The binder covers a mixed patch of helix, strand and loop on a response regulator receiver protein from Desulfonatronospira. The patch is largely hydrophobic, with charged side chains around it.

Target sequence: MTTSQVLFISTEDHDEQVQNMLVDYGVQVTKISSMQELKEPETKGEYSIVFLDLDLPCVSNNSIYWLRKMTGQAWIIGLSSKRYHPELKESMRSDIFAVLGKPAHSRELQYCLHSLFDLQDG

The starting design is a 68-residue minibinder: SKSKPEIMLEIFLQYVKKLIKKDPKDKNLKKLKKFIEKMLAKDLSDEVLYDIIRYVLKMLVEIDEANQ

Structure prediction before any mutation:
């Protein structure tokens, strides 16, 4: 039985509206504070979507490439306080599907999930 | 060869088409569909595609709010 899994990598807490929206979709949601936590057996595994805070200090082209491999080629959506990320040019083409501003509003996250999971159903 | 943001924009186009089927009288959804189609027909840089994706998300939220 495959269950779609969503991973958040961020030090910031979700507000209640975001948490409730995620539960309502019936997806499994895991939140960790750093990519290193994916090495732990309880969090290691395949994920459908990763919301990655691009402001985290360990974010790089190499670490994002590693992240896609470790998560089973998850769809990475960045969250960022910046509009331009020249240091991530390779990741922006090869691994990251979209970049949202911070704070990411629950409605924006909802449309990302709808779009991605609706195509998986088709 | 498609970059990931180009793939994401194509995904949003398909989703907008499904929304139009559910509400075929919504002129704002049809405008958004045409906008996405025009952008995909151009040879745009990845940075511009990310900006377009942000705009599409903003428009989807605004259309939804206007229908409430």
């Amino acid at each position: 039985m495959t269950t779609s899994q969503v991973l958040f990598i961020s030090t910031e807490d979700h507000d209640e509206q975001v948490q409730n929206m995620l539960v309502d979709y019936g997806v499994q949601v895991t939140k960790i504070s750093s990519m290193q936590e994916l090495k732990e057996p309880e969090t290691k595994g395949e994920y459908s979507i990763v919301f990655l805070d691009l402001d985290l200090p360990c974010v790089s082209n190499n670490s994002i490439y590693w992240l896609r491999k470790m998560t089973g080629q998850a769809w990475i959506i960045g969250l960022s306080s910046k509009r331009y990320h020249p240091e991530l040019k390779e990741s922006m083409r090869s691994d990251i599907f979209a970049v949202l501003g911070k704070p990411a509003h629950s409605r924006e996250l909802q449309y990302c999930l709808h779009s991605l999971f609706d195509l998986q159903d088709g | 060869s498609k970059s990931k943001p180009e793939i994401m924009l194509e995904i949003f186009l398909q989703y907008v088409k499904k929304l139009i089927k559910k509400d075929p009288k919504d002129k704002n959804l049809k405008k958004l569909k045409k906008f996405i189609e025009k952008m995909l027909a151009k040879d745009l840089s990845d940075e511009v595609l990310y900006d377009i994706i942000r705009y599409v998300l903003k428009m989807l939220v605004e259309i939804d709010e206007a229908n409430q």

Binder helix 1 lies across target W75, F97 and S115, while helix 3 runs from target R93 past V99 to R107 and Y111. Every structure here, and every gain, loss or tie, is computed rather than measured. Each round mutates the binder and compares it with the reference, the best design so far.

Problem: K4 rests against target R93–D95 and F97, near the like-charged R68. Y15 touches target Y111, H114, S115 and D118, and L60 touches Y111. Would dropping K4E/Y15W/L60N mean missing a better binder?

Solution: No, drop it; predicted binding declines sharply. No reliable bound structure emerges, so contacts cannot identify the cause.

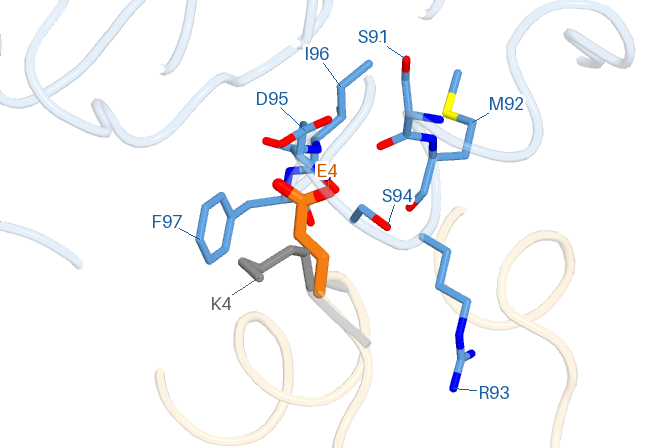
K4E, laid onto the earlier design's pose, by target S91–F97, with the old side chain gray, the new one orange and target residues blue. Dashes in these pictures mark polar contacts in a single prediction; the text follows the consensus of the predictions, so the two can differ.

Problem: I11 touches target W75, S115, L116 and L119, while D51 and D64 form salt bridges with target R83 and R107. If we swap in I11H/D51E/D64W, does the predicted hold change?

Solution: Yes, it improves, and this becomes the reference. H11 keeps W75 and S115, E51 keeps the bridge, and W64 lies against R107. Binder M8 gains target I77, A98 and C112, so closer packing may help, though no mutation can be credited alone.

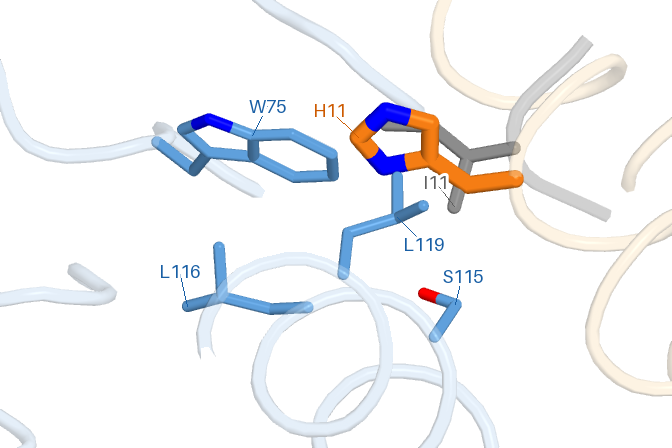
I11H by target W75, S115, L116 and L119.

Problem: F12 sits against target Y111, C112 and S115. R54 hydrogen-bonds to the target backbone at K82 and V99, beside R83. Would F12W/R54Q be a stronger or weaker candidate?

Solution: Much weaker, by prediction. W12 keeps the same partners, but Q54 only grazes V99–G101. Lost hydrogen bonds or the bulkier ring could be responsible.

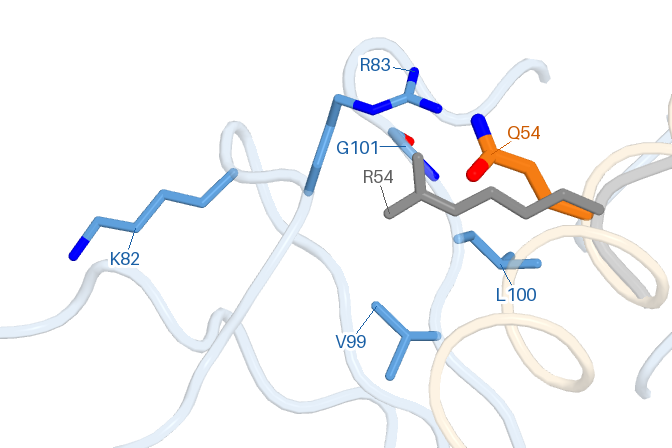
R54Q by target K82, R83 and V99–G101.

Problem: K4 lies along target R93–D95 and F97, W64 leans on target R107, and E65 brushes target H105. Is K4I/W64E/E65K worth keeping?

Solution: No, expected binding falls steeply. The model finds no dependable placement, leaving the cause open.

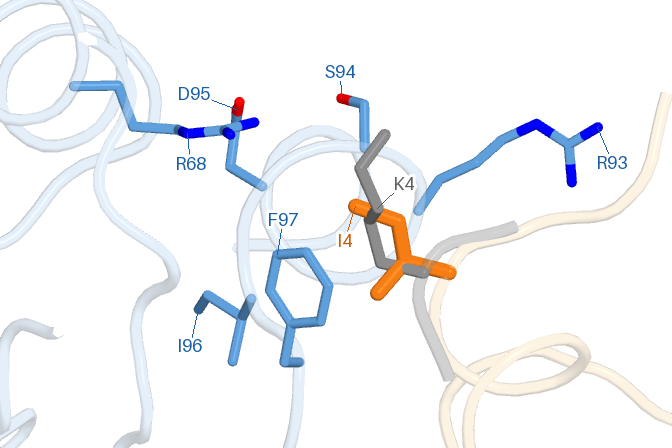
K4I by target R68 and R93–F97.

Problem: K18 forms a salt bridge with target D118, and R54 bonds to the target backbone near R83. Does K18N/R54W hold on any differently?

Solution: Yes, it is predicted to lose hold. N18 hardly reaches D118, and W54 rests on R83 without the backbone bonds. Losing polar links at both sites plausibly hurts.

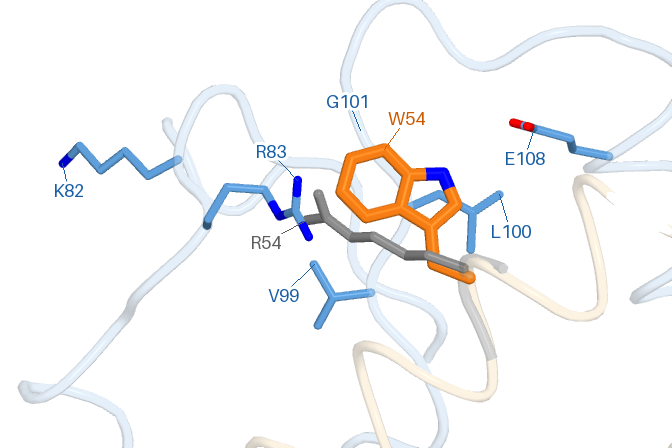
R54W by target K82, R83, V99–G101 and E108.

Problem: P5 skims target M92, R93, I96 and F97. D46 pairs with target R93, and W64 touches R107. Is P5Y/D46E/W64Y a stronger or weaker candidate?

Solution: Far weaker, the prediction says. With no trustworthy complex, there are no new contacts to explain it.

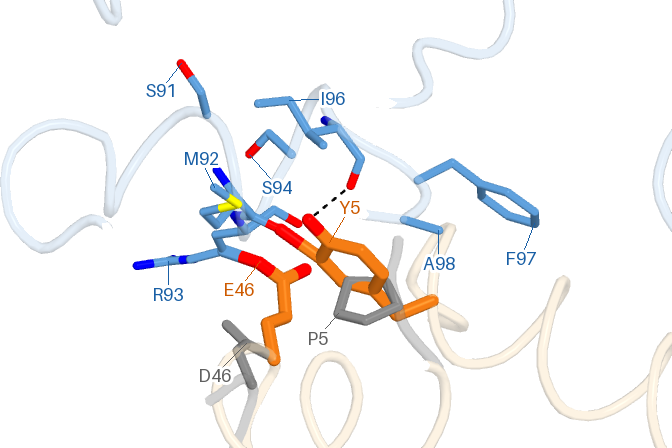
P5Y and D46E by target S91–S94 and I96–A98.

Problem: K4 holds a positive charge near target R68, and I53 only brushes target F97 and A98. Would discarding K4M/I53Q cost us a better binder?

Solution: Yes, keep it; it is predicted to bind better and becomes the reference. M4 adds target W75 and I96 while retaining the backbone bond to R93. Q53 meets A98 and hydrogen-bonds to the V99 backbone. Relieving repulsion and satisfying a backbone group could both contribute.

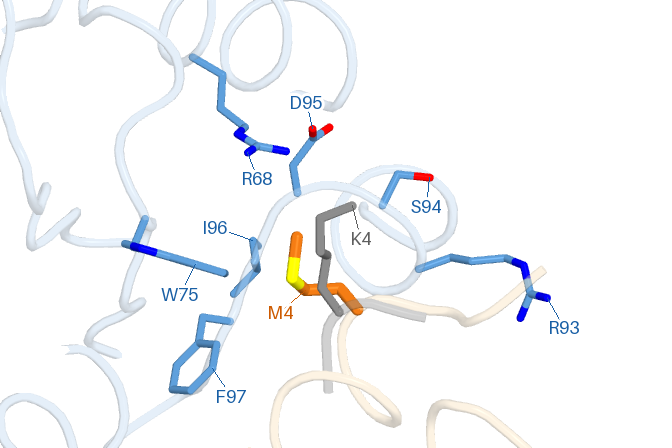
K4M by target R68, W75 and R93–F97.

Problem: I7 touches target W75, V61 touches target Y111, and W64 touches target R107. Does I7F/V61L/W64Y change the grip?

Solution: Yes, the modelled grip weakens. F7 adds F97, L61 moves to H105 and R107, and Y64 stays on R107. Binder M4 loses W75 and I96, perhaps because the larger neighbours shift the fit.

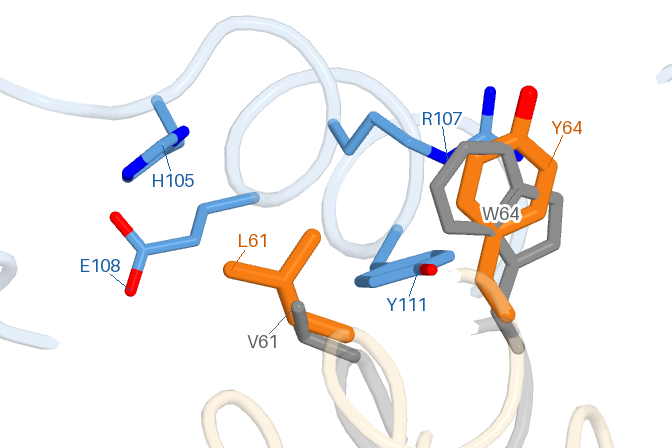
V61L and W64Y by target H105, R107, E108 and Y111.

Problem: F12 nestles among target F97, Y111, C112 and S115. K18 pairs with target D118, and K22 has no lasting partner. Stronger or weaker with F12L/K18S/K22A?

Solution: Weaker, as computed. L12 just grazes S115, and neither S18 nor A22 engages the target. Lost aromatic packing and the missing salt bridge are both likely costs.

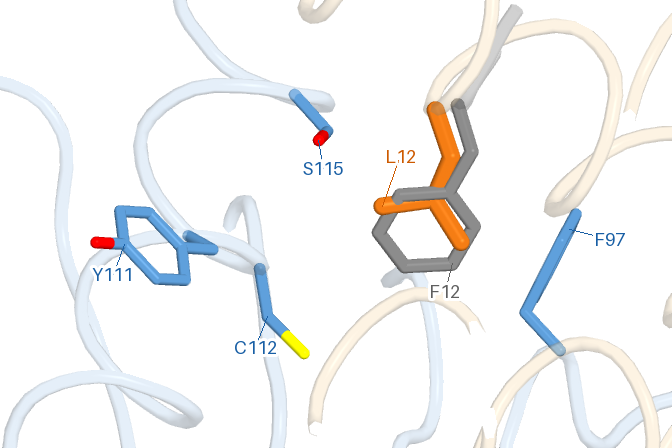
F12L by target F97, Y111, C112 and S115.

Problem: K22 stays clear of the target, Q53 bonds to the target V99 backbone, and V61 touches target Y111. Should K22M/Q53N/V61G stay on the panel?

Solution: No, predicted binding drops heavily, and no credible docking emerges. Asparagine may be too short for the bond, and glycine can destabilize a helix, but both are guesses.

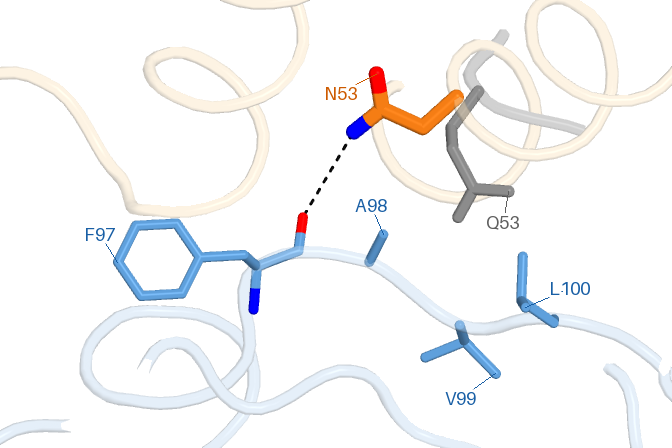
Q53N by target F97–L100.

Problem: I52 makes no regular contact, and W64 rests on target R107. If we swap in I52A/W64E, does the hold differ?

Solution: Yes, it is expected to loosen. E64 hydrogen-bonds to target Y111, while A52 remains off the interface. Trimming I52 might disturb the binder's own packing, which target contacts cannot confirm.

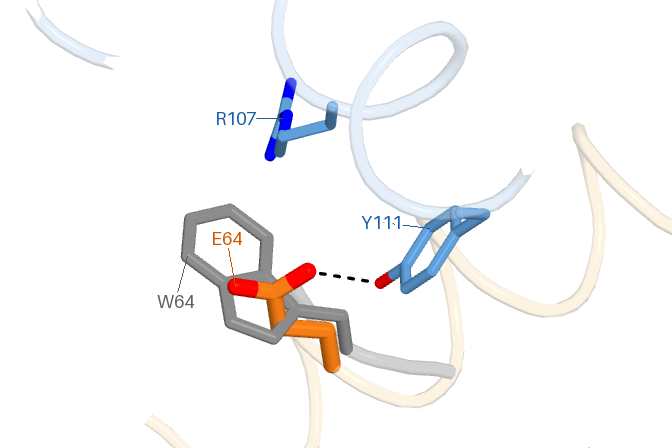
W64E by target R107 and Y111.

Problem: Y50 hydrogen-bonds to the target backbone at M92 and I96 and covers M92, A98 and V99. L60 lies against target Y111. How does Y50N/L60Q compare as a candidate?

Solution: It is predicted to be much weaker. Q60 still touches Y111, but N50 scarcely reaches M92. Losing the tyrosine's ring and hydrogen bonds together seems the likelier cause.

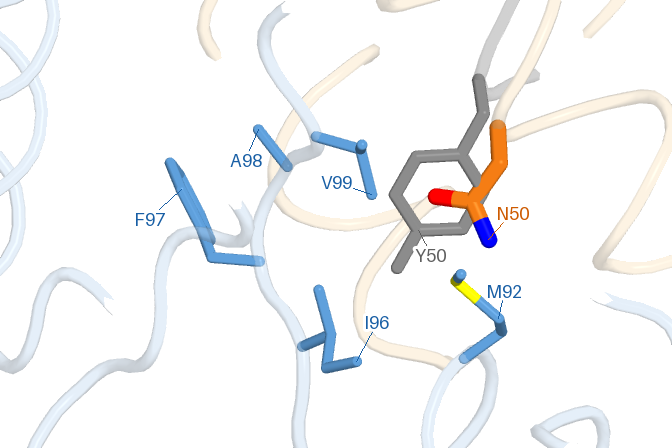
Y50N by target M92 and I96–V99.

Problem: M4 spans target W75 and R93–F97, Y50 bonds to the target backbone, and E51 pairs with target R83. Would skipping M4L/Y50F/E51R mean missing a better binder?

Solution: No, computed binding declines greatly. L4 loses W75 and the R93 backbone bond. F50 makes broad contact but has no hydroxyl for hydrogen bonding, and R51 abandons R83. Hydrophobic contact apparently cannot replace these polar links.

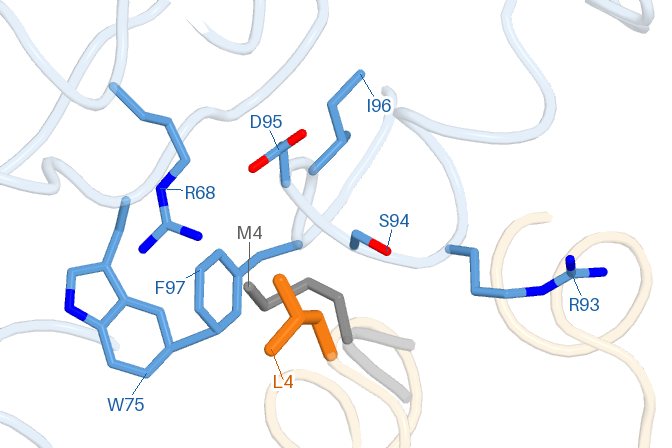
M4L by target R68, W75 and R93–F97.

Problem: D46 forms a salt bridge with target R93, and R54 bonds to the target R83 backbone. Does D46K/R54Y hold on differently?

Solution: Yes, it loses much of its predicted hold. K46 lies against target K89, M92 and R93, while Y54 touches R83 without the bond. A positive charge between two basic residues is probably unwelcome.

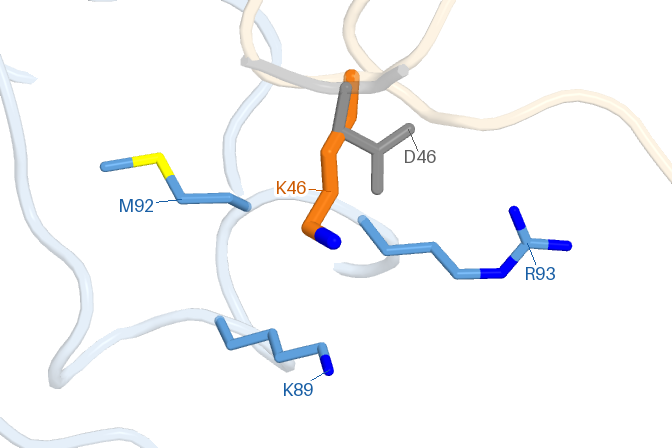
D46K by target K89, M92 and R93.

Problem: S1 grazes target R93, M4 spans target W75 and R93–F97, and W64 touches target R107. Is S1T/M4A/W64Y stronger or weaker?

Solution: Neither; it is predicted to be about equivalent, so the reference stays. T1 still grazes R93, A4 keeps the R93 backbone bond plus S94 and F97, and Y64 hydrogen-bonds to R107. Methionine's bulk seems dispensable here, although other contacts may compensate.

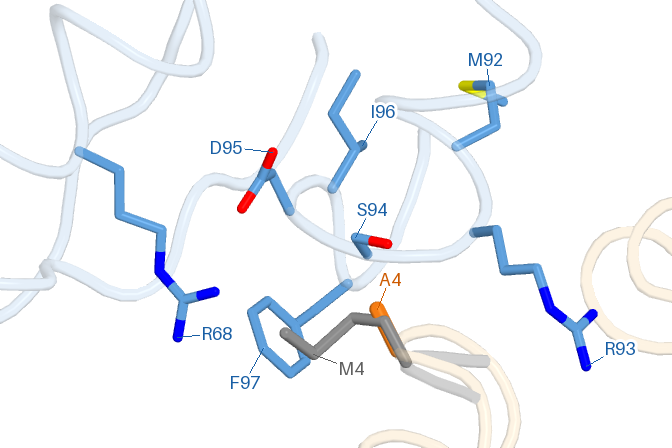
M4A by target R68 and M92–F97.

Problem: V48 and L49 have no stable target partners, and W64 leans on target R107. Would leaving out V48T/L49K/W64E forfeit a better binder?

Solution: Yes, keep it; modelled binding improves, making it the reference. T48 and K49 stay off the interface, while E64 forms a salt bridge with R107 and a hydrogen bond with target Y111. That chemistry suits the site, but W64E also appeared in two losing variants, so its benefit may depend on the accompanying mutations.

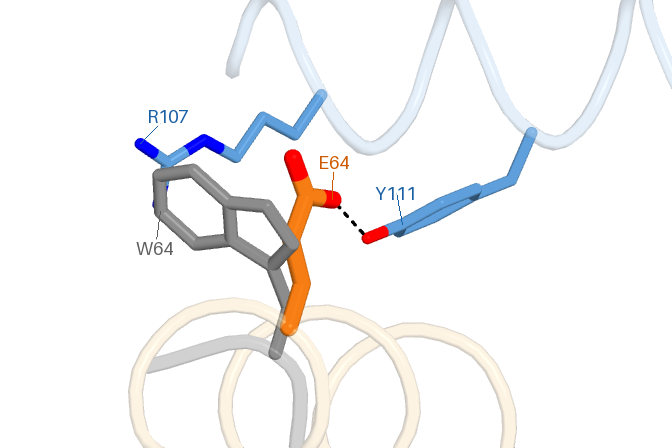
W64E by target R107 and Y111.

Problem: Q53 touches target A98 and bonds to the V99 backbone, while E65 now pairs with target R107. Does Q53M/E65K alter the hold?

Solution: Yes, the predicted hold is far poorer. Neither new residue keeps a regular contact. Methionine cannot reproduce the amide's hydrogen bond, and lysine is likely repelled by R107.

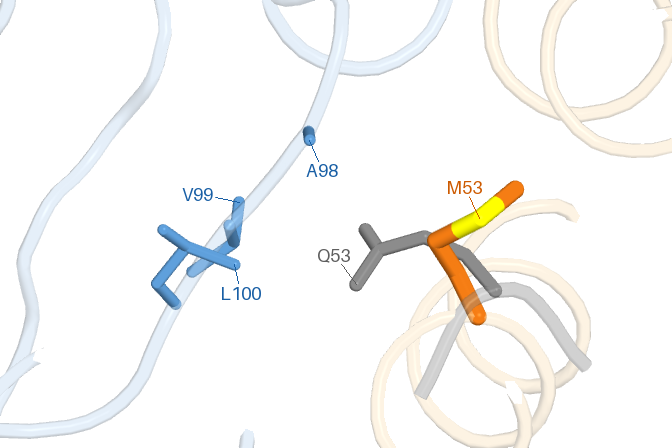
Q53M by target A98, V99 and L100.

Problem: I7 touches target W75, and R54 bonds to the target R83 backbone. Would I7V/R54E be a stronger or weaker candidate?

Solution: Neither, by prediction, and the reference stands. V7 retains W75. E54 takes over the R83 salt bridge from binder E51, which hydrogen-bonds to target Y84 instead. This exchange may explain why glutamate is tolerated where the uncharged replacements accompanied losses.

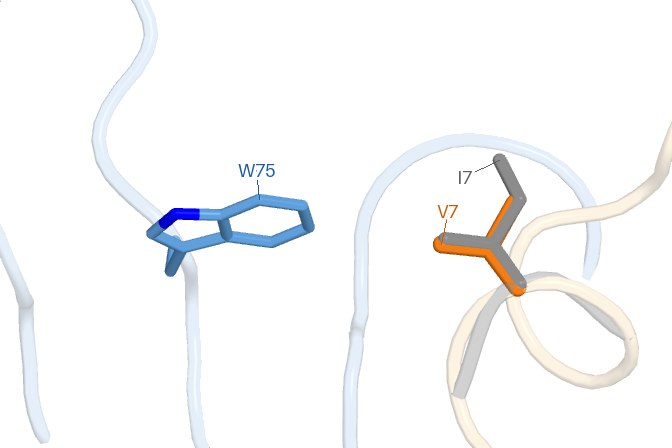
I7V by target W75.

Problem: I7 touches target W75, Y15 covers target Y111, H114 and S115, and E47 meets target Y84. Does I7L/Y15R/E47D deserve a place on the panel?

Solution: No, expected binding falls a long way. L7 trades W75 for F97, R15 keeps only Y111, adding a hydrogen bond, and D47 stays on Y84. Thinner packing along helix 1 is a plausible cause.

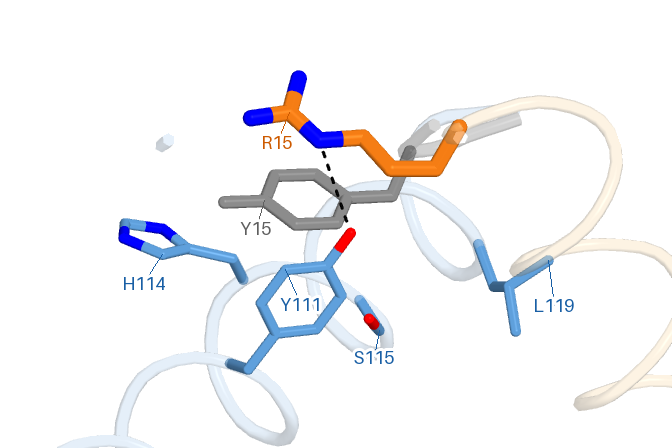
Y15R by target Y111, H114, S115 and L119.

The best design overall comes from round 16 and carries K4M/I11H/V48T/L49K/D51E/I53Q/D64E. It is predicted to bind far better than the start, with a confidently modelled interface.

Final sequence: SKSMPEIMLEHFLQYVKKLIKKDPKDKNLKKLKKFIEKMLAKDLSDETKYEIQRYVLKMLVEIEEANQ

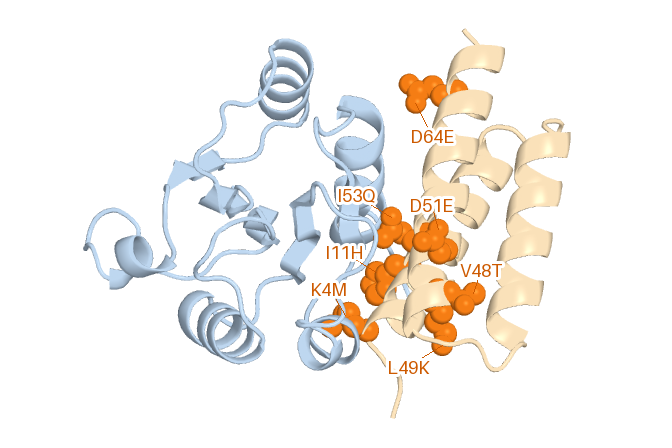
The final complex, with the target pale blue, the binder pale orange and side chains that differ from the start as orange spheres.

What does this target want? Because mutations always came in groups, each preference is an inference. On binder helix 1, the predictions favor packing against target W75, F97 and the Y111–S115 stretch, using H11, aromatic F12 and Y15, and isoleucine or valine at 7. At position 4, they favor methionine or alanine, both of which preserve the backbone bond to target R93. K18 is best left within reach of target D118.

On helix 3, they favor Y50 and Q53, which combine packing with hydrogen bonds to the target backbone, and nonpolar L60 and V61. Acidic side chains suit the target's arginines: binder D46 for R93, E51 for R83, and E64 and E65 for R107. Position 54 accepts arginine or glutamate, each making a polar link to R83.

The predictions argue against positive charges at binder positions 46, 51 and 65, against losing the hydrogen bonds at 50 and 53, and against replacing the aromatics at 12 and 15, even with larger rings.